# Exploring a minibinder's interface with a bacterial HEPN domain protein

The starting design is a 92-residue minibinder that rests its first and third helices against a bacterial Apea-like HEPN domain-containing protein. All structures and binding effects here are computed, not measured.

Target sequence, possibly one domain of the protein: MEKTWASGALELLKHADEHINKEQAFDKRIAFISIDNSVETAIRTFIFMPSSLSKVNFSFKEKDEIGNSFPKMVNLLSEKTSDKIPGIEFSDIEFYHRLRNQLYHDGTGLSVDKNHLEAYRTIGELLLKKLFKIEFNLIILLKTSHFLI

Starting binder: GDDFREELFQLMIRLLQDLFKNFAFDDNNEDMIDQKLNMLESPLQTYASLLSSSGGGDDDDEDEELLELFFDMYEEFKEYRDYYKEKRRRRR

Predicted starting complex, target first:
């Protein structure tokens, strides 16, 4: 059936929520990684989705140049949307992504700070709401709205 | 009927989402991308024909806005494909 443009990132954030309140360090690490995956998916989806939906014009050269680079995606998004997403510090997103990379390299050795986990979850939720503004695709959402809830 | 219009709508959304979510242009997927674009052309024209024959009610205004949105997305992706094909030609 149809999916919203936000659905991939939403699924990843919901997955994080299944783990975020569990006591074990493993669950907090899974939650943190899933939040980061949600953030990356949200940013990439917003850059590559149709400009008539995002209302932001990312040139084909810009899309080509970011490739699979998370820092380039964040920088491009920041340059084009900083005045449209109040409350999000892109430097915080970059910081949390570097922390997630450390979790990959160290495997099971690092524990995730509860405050970082909660902060990144909040950023992830706010990013989804601001980038995909459930209402900005109203015509499509009206035809498919029962799917989102 | 309404079932036919809904089926066209769902087909168009699925194809457009697939194009915009999964476009990694390379030498191996050009034919698949062209096929998906060609699959969109007839549904868009059919939907436009259905709206033109039904007049200008409130429901038709929303459908007309939706059609314009789909057409804009379709044209944007064609332009991106053309950009990639031109870039590929220059990469000798």
């Amino acid at each position: 059936m149809e999916k919203t443009w936000a659905s991939g990132a939403l699924e990843l954030l919901k997955h994080a929520d299944e783990h975020i309140n569990k006591e074990q360090a493993f669950d907090k690490r899974i939650a943190f990684i899933s939040i980061d995956n949600s953030v990356e998916t949200a940013i990439r989806t917003f850059i590559f989705m149709p400009s008539s939906l995002s209302k932001v014009n990312f040139s084909f050269k810009e899309k080509d140049e970011i490739g699979n680079s998370f820092p380039k995606m964040v920088n491009l998004l920041s340059e084009k949307t900083s005045d449209k997403i109040p409350g999000i510090e892109f430097s915080d997103i970059e910081f949390y992504h570097r922390l997630r990379n450390q979790l990959y390299h160290d495997g099971t050795g690092l524990s995730v700070d509860k405050n970082h986990l909660e902060a990144y979850r909040t950023i992830g939720e706010l990013l989804l709401k601001k980038l995909f503004k459930i209402e900005f695709n109203l015509i499509i959402l009206l035809k498919t709205s029962h799917f989102l809830i | 009927g309404d079932d036919f219009r809904e089926e066209l709508f769902q087909l168009m959304i699925r194809l457009l989402q697939d194009l915009f979510k999964n476009f990694a242009f390379d030498d191996n997927n050009e034919d698949m991308i062209d096929q998906k674009l060609n699959m969109l052309e007839s549904p868009l024209q059919t939907y436009a024909s259905l709206l033109s024959s039904s007049g200008g009610g409130d429901d038709d205004d929303e459908d007309e806005e939706l059609l314009e949105l789909f057409f804009d997305m379709y044209e944007e992706f064609k332009e991106y494909r053309d950009y990639y094909k031109e870039k590929r030609r220059r990469r000798r």

On binder helix 1, Phe20 lies against target Trp5, Met49 and Pro50, while Gln17 and Lys21 hydrogen-bond to the target backbone. Helix 3 runs past target Pro50 to Leu53 and on to Phe60, Lys63 and Asp64.

Each mutant carries one substitution in the binder and is compared with the baseline, the best design so far.

## Mutant 1

What does Phe20 to Arg do?

Prediction: Computed binding goes down. The phenyl ring covers target Trp5, Met49 and Pro50, and with arginine no reliable pose emerges. This nonpolar patch probably accommodates a charge poorly.

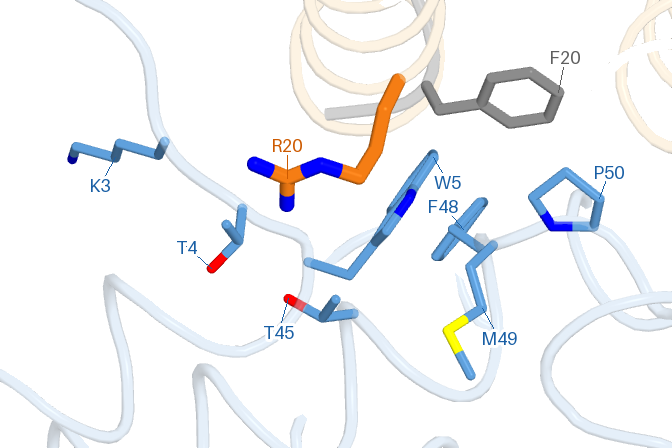
Phe20 to Arg near target Trp5, Met49 and Pro50, with the old side chain gray, the new one orange and target residues blue. In every panel, a dashed line is a polar contact in that particular model; a bond that most other predictions lack is treated as absent in the text.

## Mutant 2

How does Glu76 to Lys, on helix 3, fare?

Prediction: It is strongly disfavored by the calculation. Glutamate hydrogen-bonds to the backbone and side chain of target Ser51 and forms a salt bridge with Lys63. Lysine cannot accept hydrogen bonds and would repel Lys63, which may explain why the binder's placement becomes uncertain.

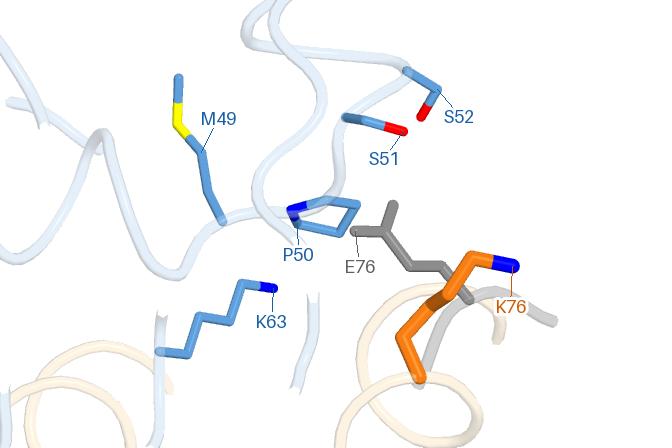
Glu76 to Lys beside target Ser51 and Lys63.

## Mutant 3

What follows from Asp72 to His, also on helix 3?

Prediction: Computed binding is essentially unchanged. Aspartate only grazes target Ser52, and histidine finds no lasting partner. Although the binder shifts, this position appears peripheral.

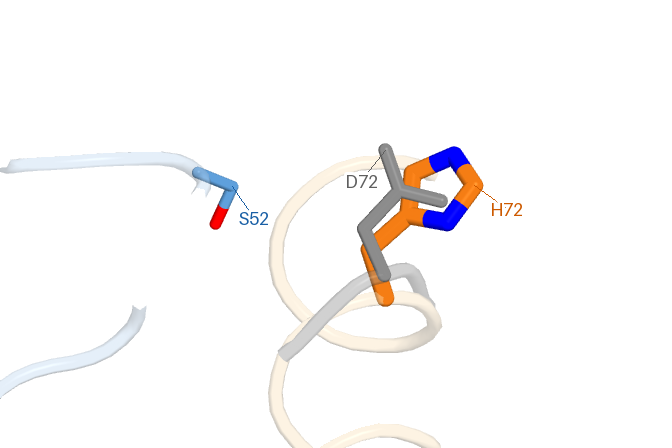
Asp72 to His beside target Ser52.

## Mutant 4

What about Tyr83 to Arg, further along that helix?

Prediction: Predicted affinity decreases sharply. Tyrosine rests against target Phe60, whereas the mutant has no dependable pose. A flexible, charged side chain seems a poor replacement for that aromatic pairing.

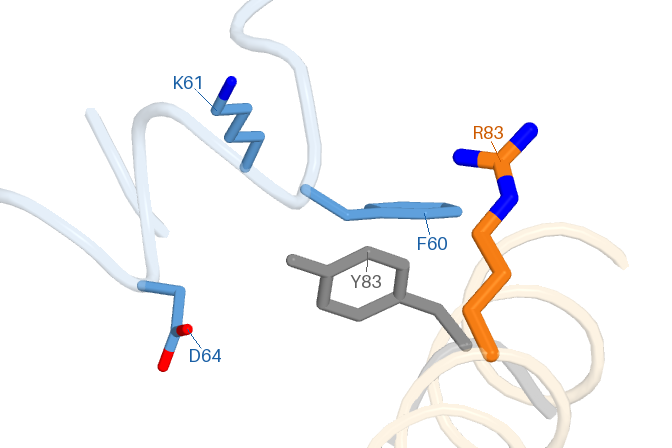
Tyr83 to Arg, overlaid on the baseline pose, near target Phe60, Lys61 and Asp64.

## Mutant 5

How does Phe20 to Tyr compare with the baseline?

Prediction: The substitution is predicted to be harmless, but brings no gain and is not kept. The ring still meets target Trp5, Met49 and Pro50, so the patch apparently has room for a hydroxyl.

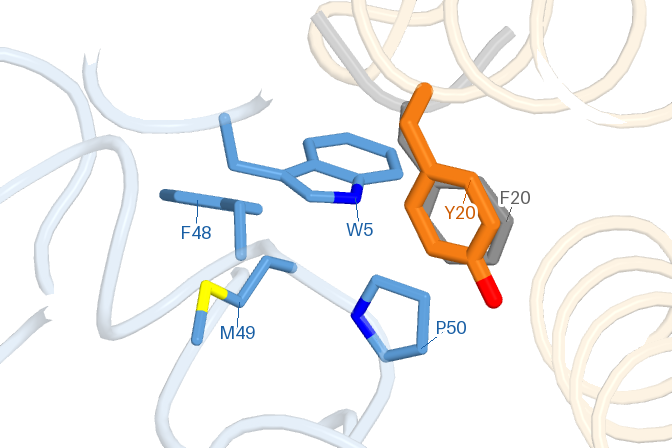
Phe20 to Tyr against target Trp5, Met49 and Pro50.

## Mutant 6

What happens with Tyr80 to Glu, on helix 3?

Prediction: Computed binding stays about level. Contact with target Phe60 gives way to a glancing touch on Lys63. The binder moves, bringing its Ile13 and Leu16 against target Trp5, which may offset the loss.

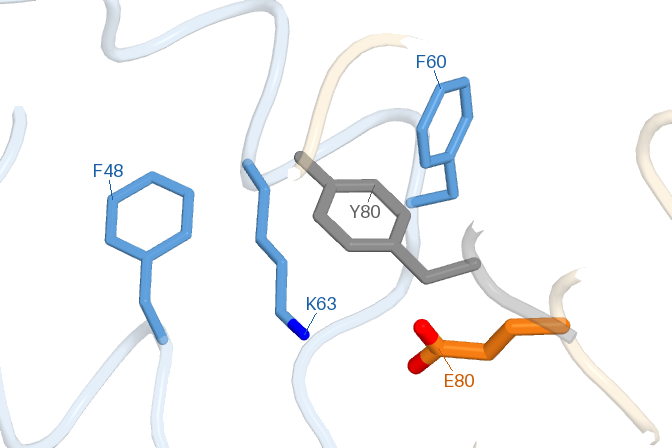
Tyr80 to Glu near target Phe60 and Lys63.

## Mutant 7

What is the effect of Lys21 to Arg, on helix 1?

Prediction: Predicted affinity increases, and this mutant becomes the baseline. Lysine touches target Trp5 and hydrogen-bonds to the Thr4 backbone, yet arginine holds no steady contact. The benefit may be indirect: in a shifted pose, binder Phe9 and Ile13 reach target Met1, and binder Gln17 moves its hydrogen bond from the backbone of target Lys3 to that of Thr4.

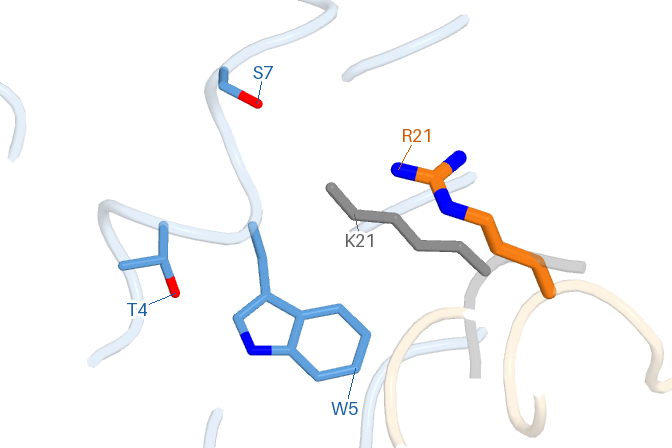
Lys21 to Arg near target Thr4 and Trp5.

## Mutant 8

With Arg21 in place, what does Phe20 to Ile do?

Prediction: Computed binding goes up, and Ile20 joins the baseline. Isoleucine keeps the contacts with target Trp5, Met49 and Pro50. Its smaller bulk may let helix 1 settle, since binder Leu16 now meets target Trp5 and the backbone of binder Ala24 hydrogen-bonds to target Arg44.

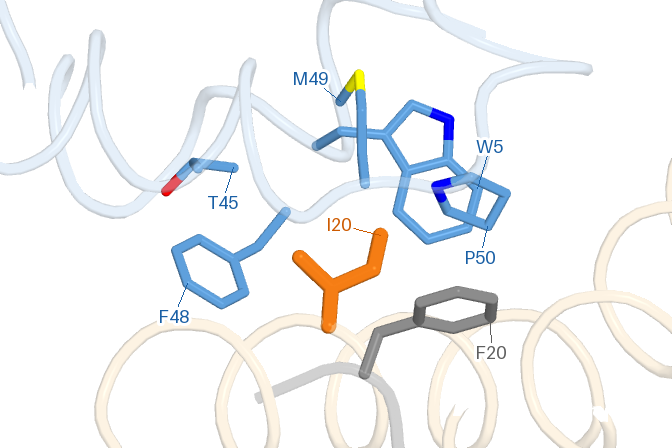
Phe20 to Ile against target Trp5, Met49 and Pro50.

## Mutant 9

How does Ala24 to Asn, one turn along, fare?

Prediction: It is predicted to be very harmful. Alanine nestles against target Arg44 and Phe48, and asparagine leaves the pose unresolved. A larger, polar side chain probably crowds this close approach.

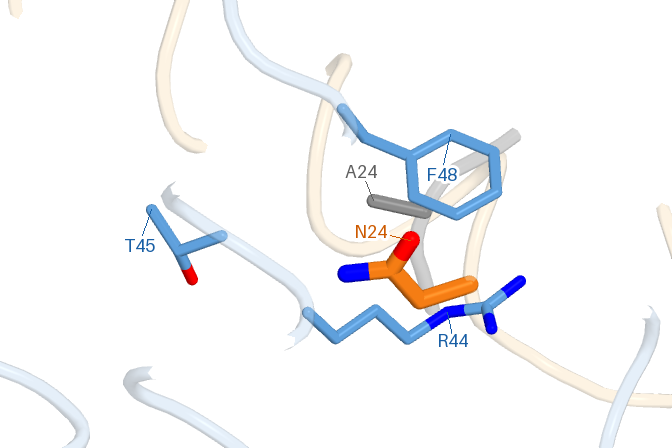
Ala24 to Asn beside target Arg44 and Phe48.

## Mutant 10

What comes of Glu79 to Ala, on helix 3?

Prediction: Computed binding goes down steeply, with no trustworthy pose. Despite its charge, glutamate lies against target Phe60. Its methylene groups may supply packing that alanine is too short to provide.

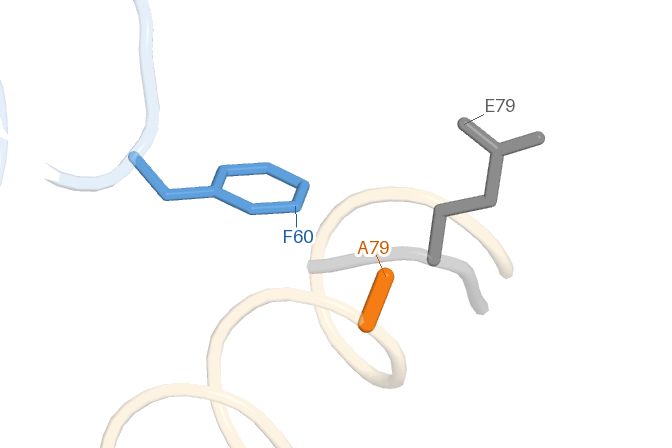
Glu79 to Ala beside target Phe60.

## Mutant 11

What does Ile20 to Ala change?

Prediction: Predicted affinity holds roughly steady, and the baseline keeps isoleucine. Alanine retains target Trp5 but loses Met49 and Pro50, suggesting that this position need not cover the entire patch.

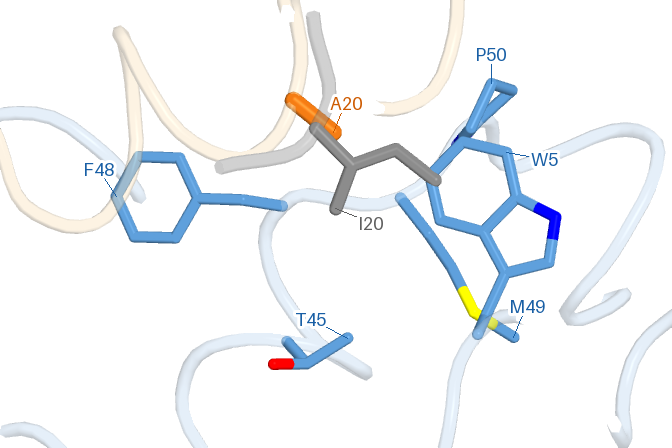
Ile20 to Ala near target Trp5, Met49 and Pro50.

## Mutant 12

How does Glu76 to Lys behave alongside Arg21 and Ile20?

Prediction: Again the calculation strongly disfavors it, and no clear pose results. In this baseline, glutamate touches target Pro50 and hydrogen-bonds to Ser51 without a salt bridge to Lys63. Its value therefore seems to extend beyond that ion pair.

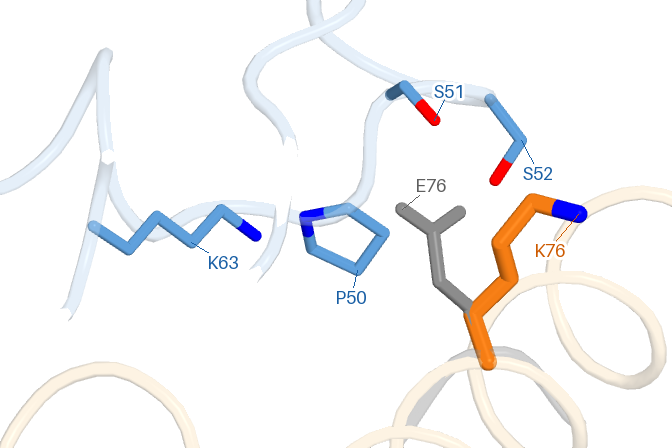
Glu76 to Lys, overlaid on the baseline pose, near target Pro50, Ser51 and Lys63.

## Mutant 13

What results from Leu16 to Asp, on helix 1?

Prediction: Predicted affinity decreases. Aspartate keeps leucine's contact with target Trp5 and adds a hydrogen bond to it. However, the binder shifts, and despite new contacts elsewhere, its Ile13 loses target Met1 and its Gln17 loses target Thr4. Those losses, plus the cost of partly burying a charge, may outweigh the gains.

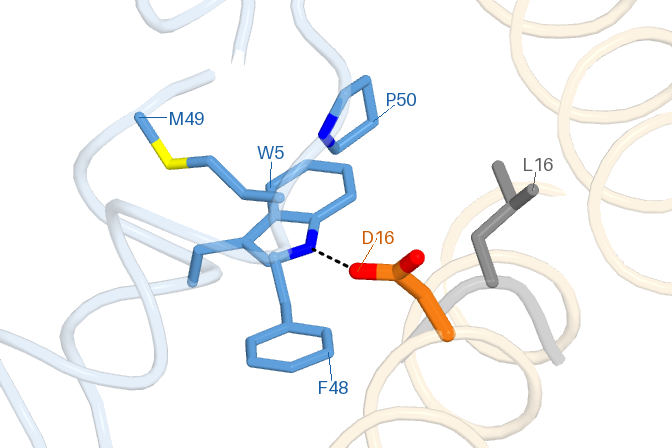
Leu16 to Asp near target Trp5, with the baseline binder overlaid on the new pose.

## Mutant 14

What about Phe70 to Met, on helix 3?

Prediction: Computed binding goes down a long way. Phenylalanine touches target Met1, and the mutant cannot be placed with confidence. That contact hardly explains so large an effect, though the ring might also support the binder's fold.

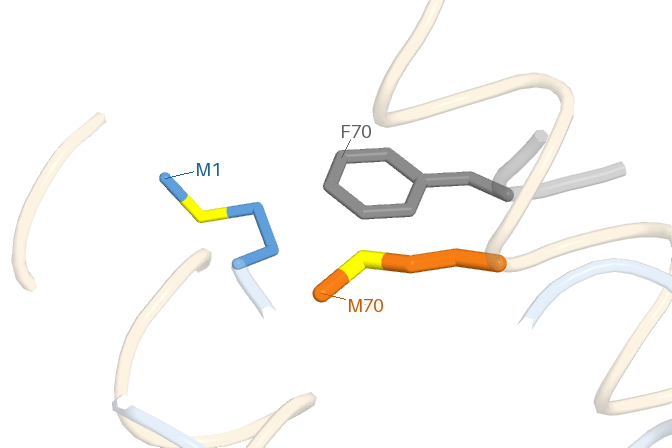
Phe70 to Met beside target Met1.

## Mutant 15

What happens with Glu76 to Leu?

Prediction: This substitution is predicted to be severely harmful, leaving the binding mode uncertain. Leucine could in principle pack against target Pro50, but its side chain cannot hydrogen-bond to Ser51. Nonpolar bulk alone appears insufficient here.

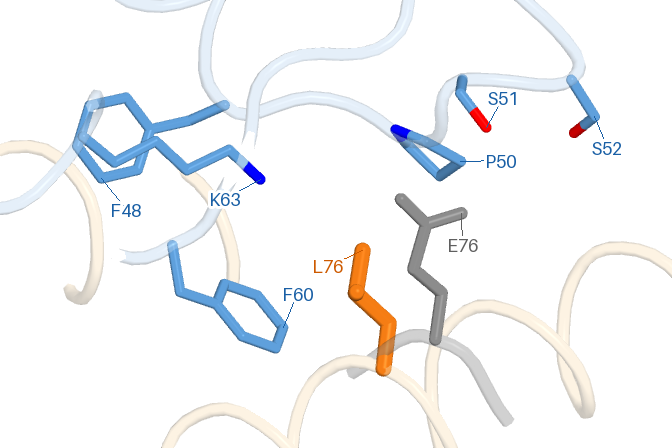
Glu76 to Leu near target Pro50, Ser51 and Ser52.

## Mutant 16

How does Leu69 to Phe, on helix 3, turn out?

Prediction: Predicted affinity decreases greatly. Leucine fits against target Ser52 and Leu53, while phenylalanine yields no convincing pose. Both are hydrophobic, so the ring's size or shape is the likely problem.

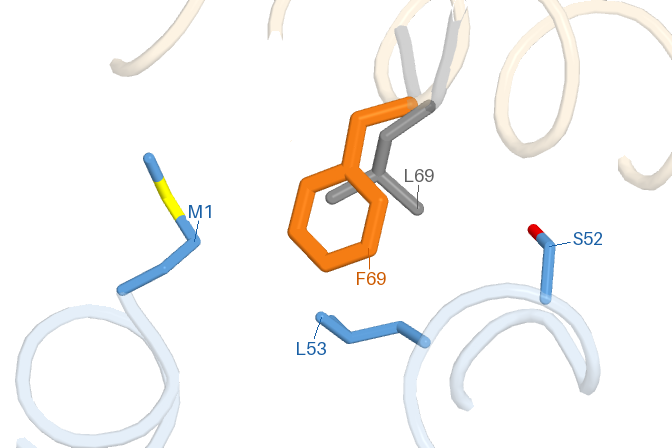
Leu69 to Phe, overlaid on the baseline pose, near target Ser52 and Leu53.

## Mutant 17

What is the effect of Phe23 to Val, on helix 1?

Prediction: It is strongly favored by the calculation and enters the baseline. Phenylalanine only brushes target Phe48, whereas valine packs against it. On helix 3, binder Tyr84 also gains packing and a hydrogen bond with target Asp64, so the compact side chain may help both helices seat.

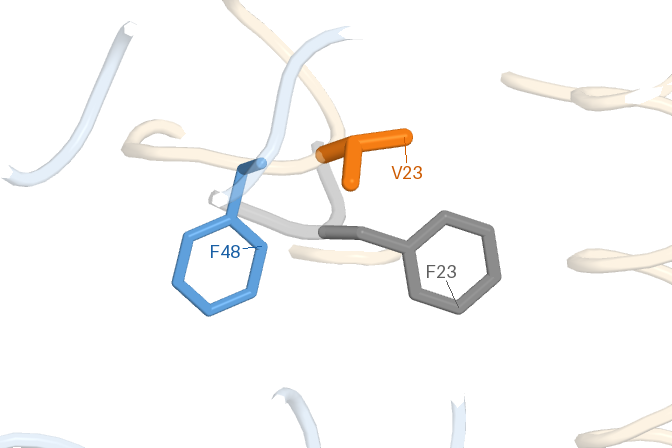
Phe23 to Val beside target Phe48.

## Mutant 18

With Val23 in place, what does Glu76 to Gln do?

Prediction: Computed binding goes down sharply. Glutamine still hydrogen-bonds to target Ser51 and Ser52, but loses the bond to the Ser52 backbone and the packing on Ser51 and Phe60. Binder Tyr80 and Tyr84 also stop packing on target Lys63 and Asp64, respectively. The site seems to need a charged carboxylate, whose oxygens can both accept hydrogen bonds.

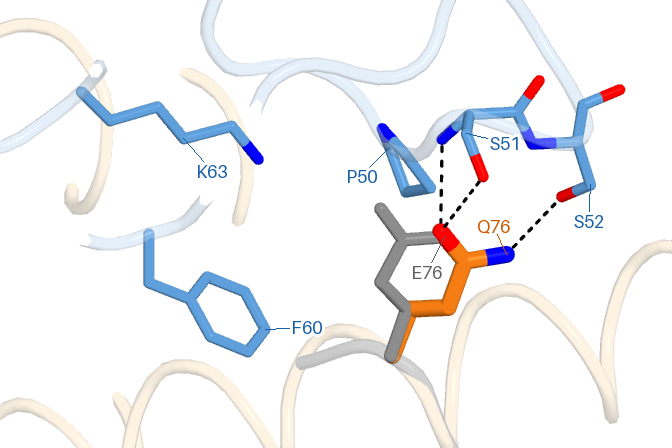
Glu76 to Gln near target Ser51, Ser52 and Phe60.

## What this target wants from a binder

The best design combines Lys21 to Arg, Phe20 to Ile and Phe23 to Val, and its predicted binding is far stronger than the starting design's.

Final binder: GDDFREELFQLMIRLLQDLIRNVAFDDNNEDMIDQKLNMLESPLQTYASLLSSSGGGDDDDEDEELLELFFDMYEEFKEYRDYYKEKRRRRR

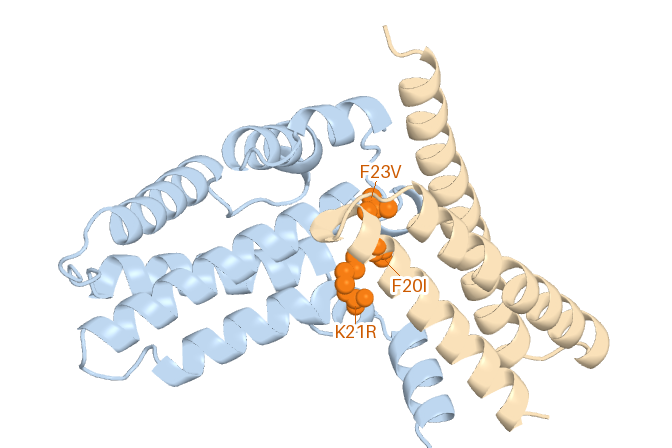
The final complex, with the target pale blue, the binder pale orange and the substituted side chains as orange spheres.

On binder helix 1, the predictions favor nonpolar side chains of modest size: Leu16 and Ile20 at target Trp5, Val23 at target Phe48, and Ala24 close to target Arg44. Alanine also serves at position 20. Arginine is preferred to lysine at 21, apparently indirectly.

On helix 3, they favor Glu76 facing target Ser51 and Ser52, where lysine, leucine and glutamine all fall far short. They also favor keeping aliphatic Leu69 at target Leu53, aromatic Phe70 at target Met1, and the long Glu79 and aromatic Tyr83 at target Phe60. Positions 72 and 80 each tolerate the one substitution tried.

The calculations argue against aspartate at 16 or arginine at 20 beside the target's nonpolar patch, added bulk at 24 or 69, trimming 79 to alanine, and giving up the rings at 70 or 83 or the carboxylate at 76.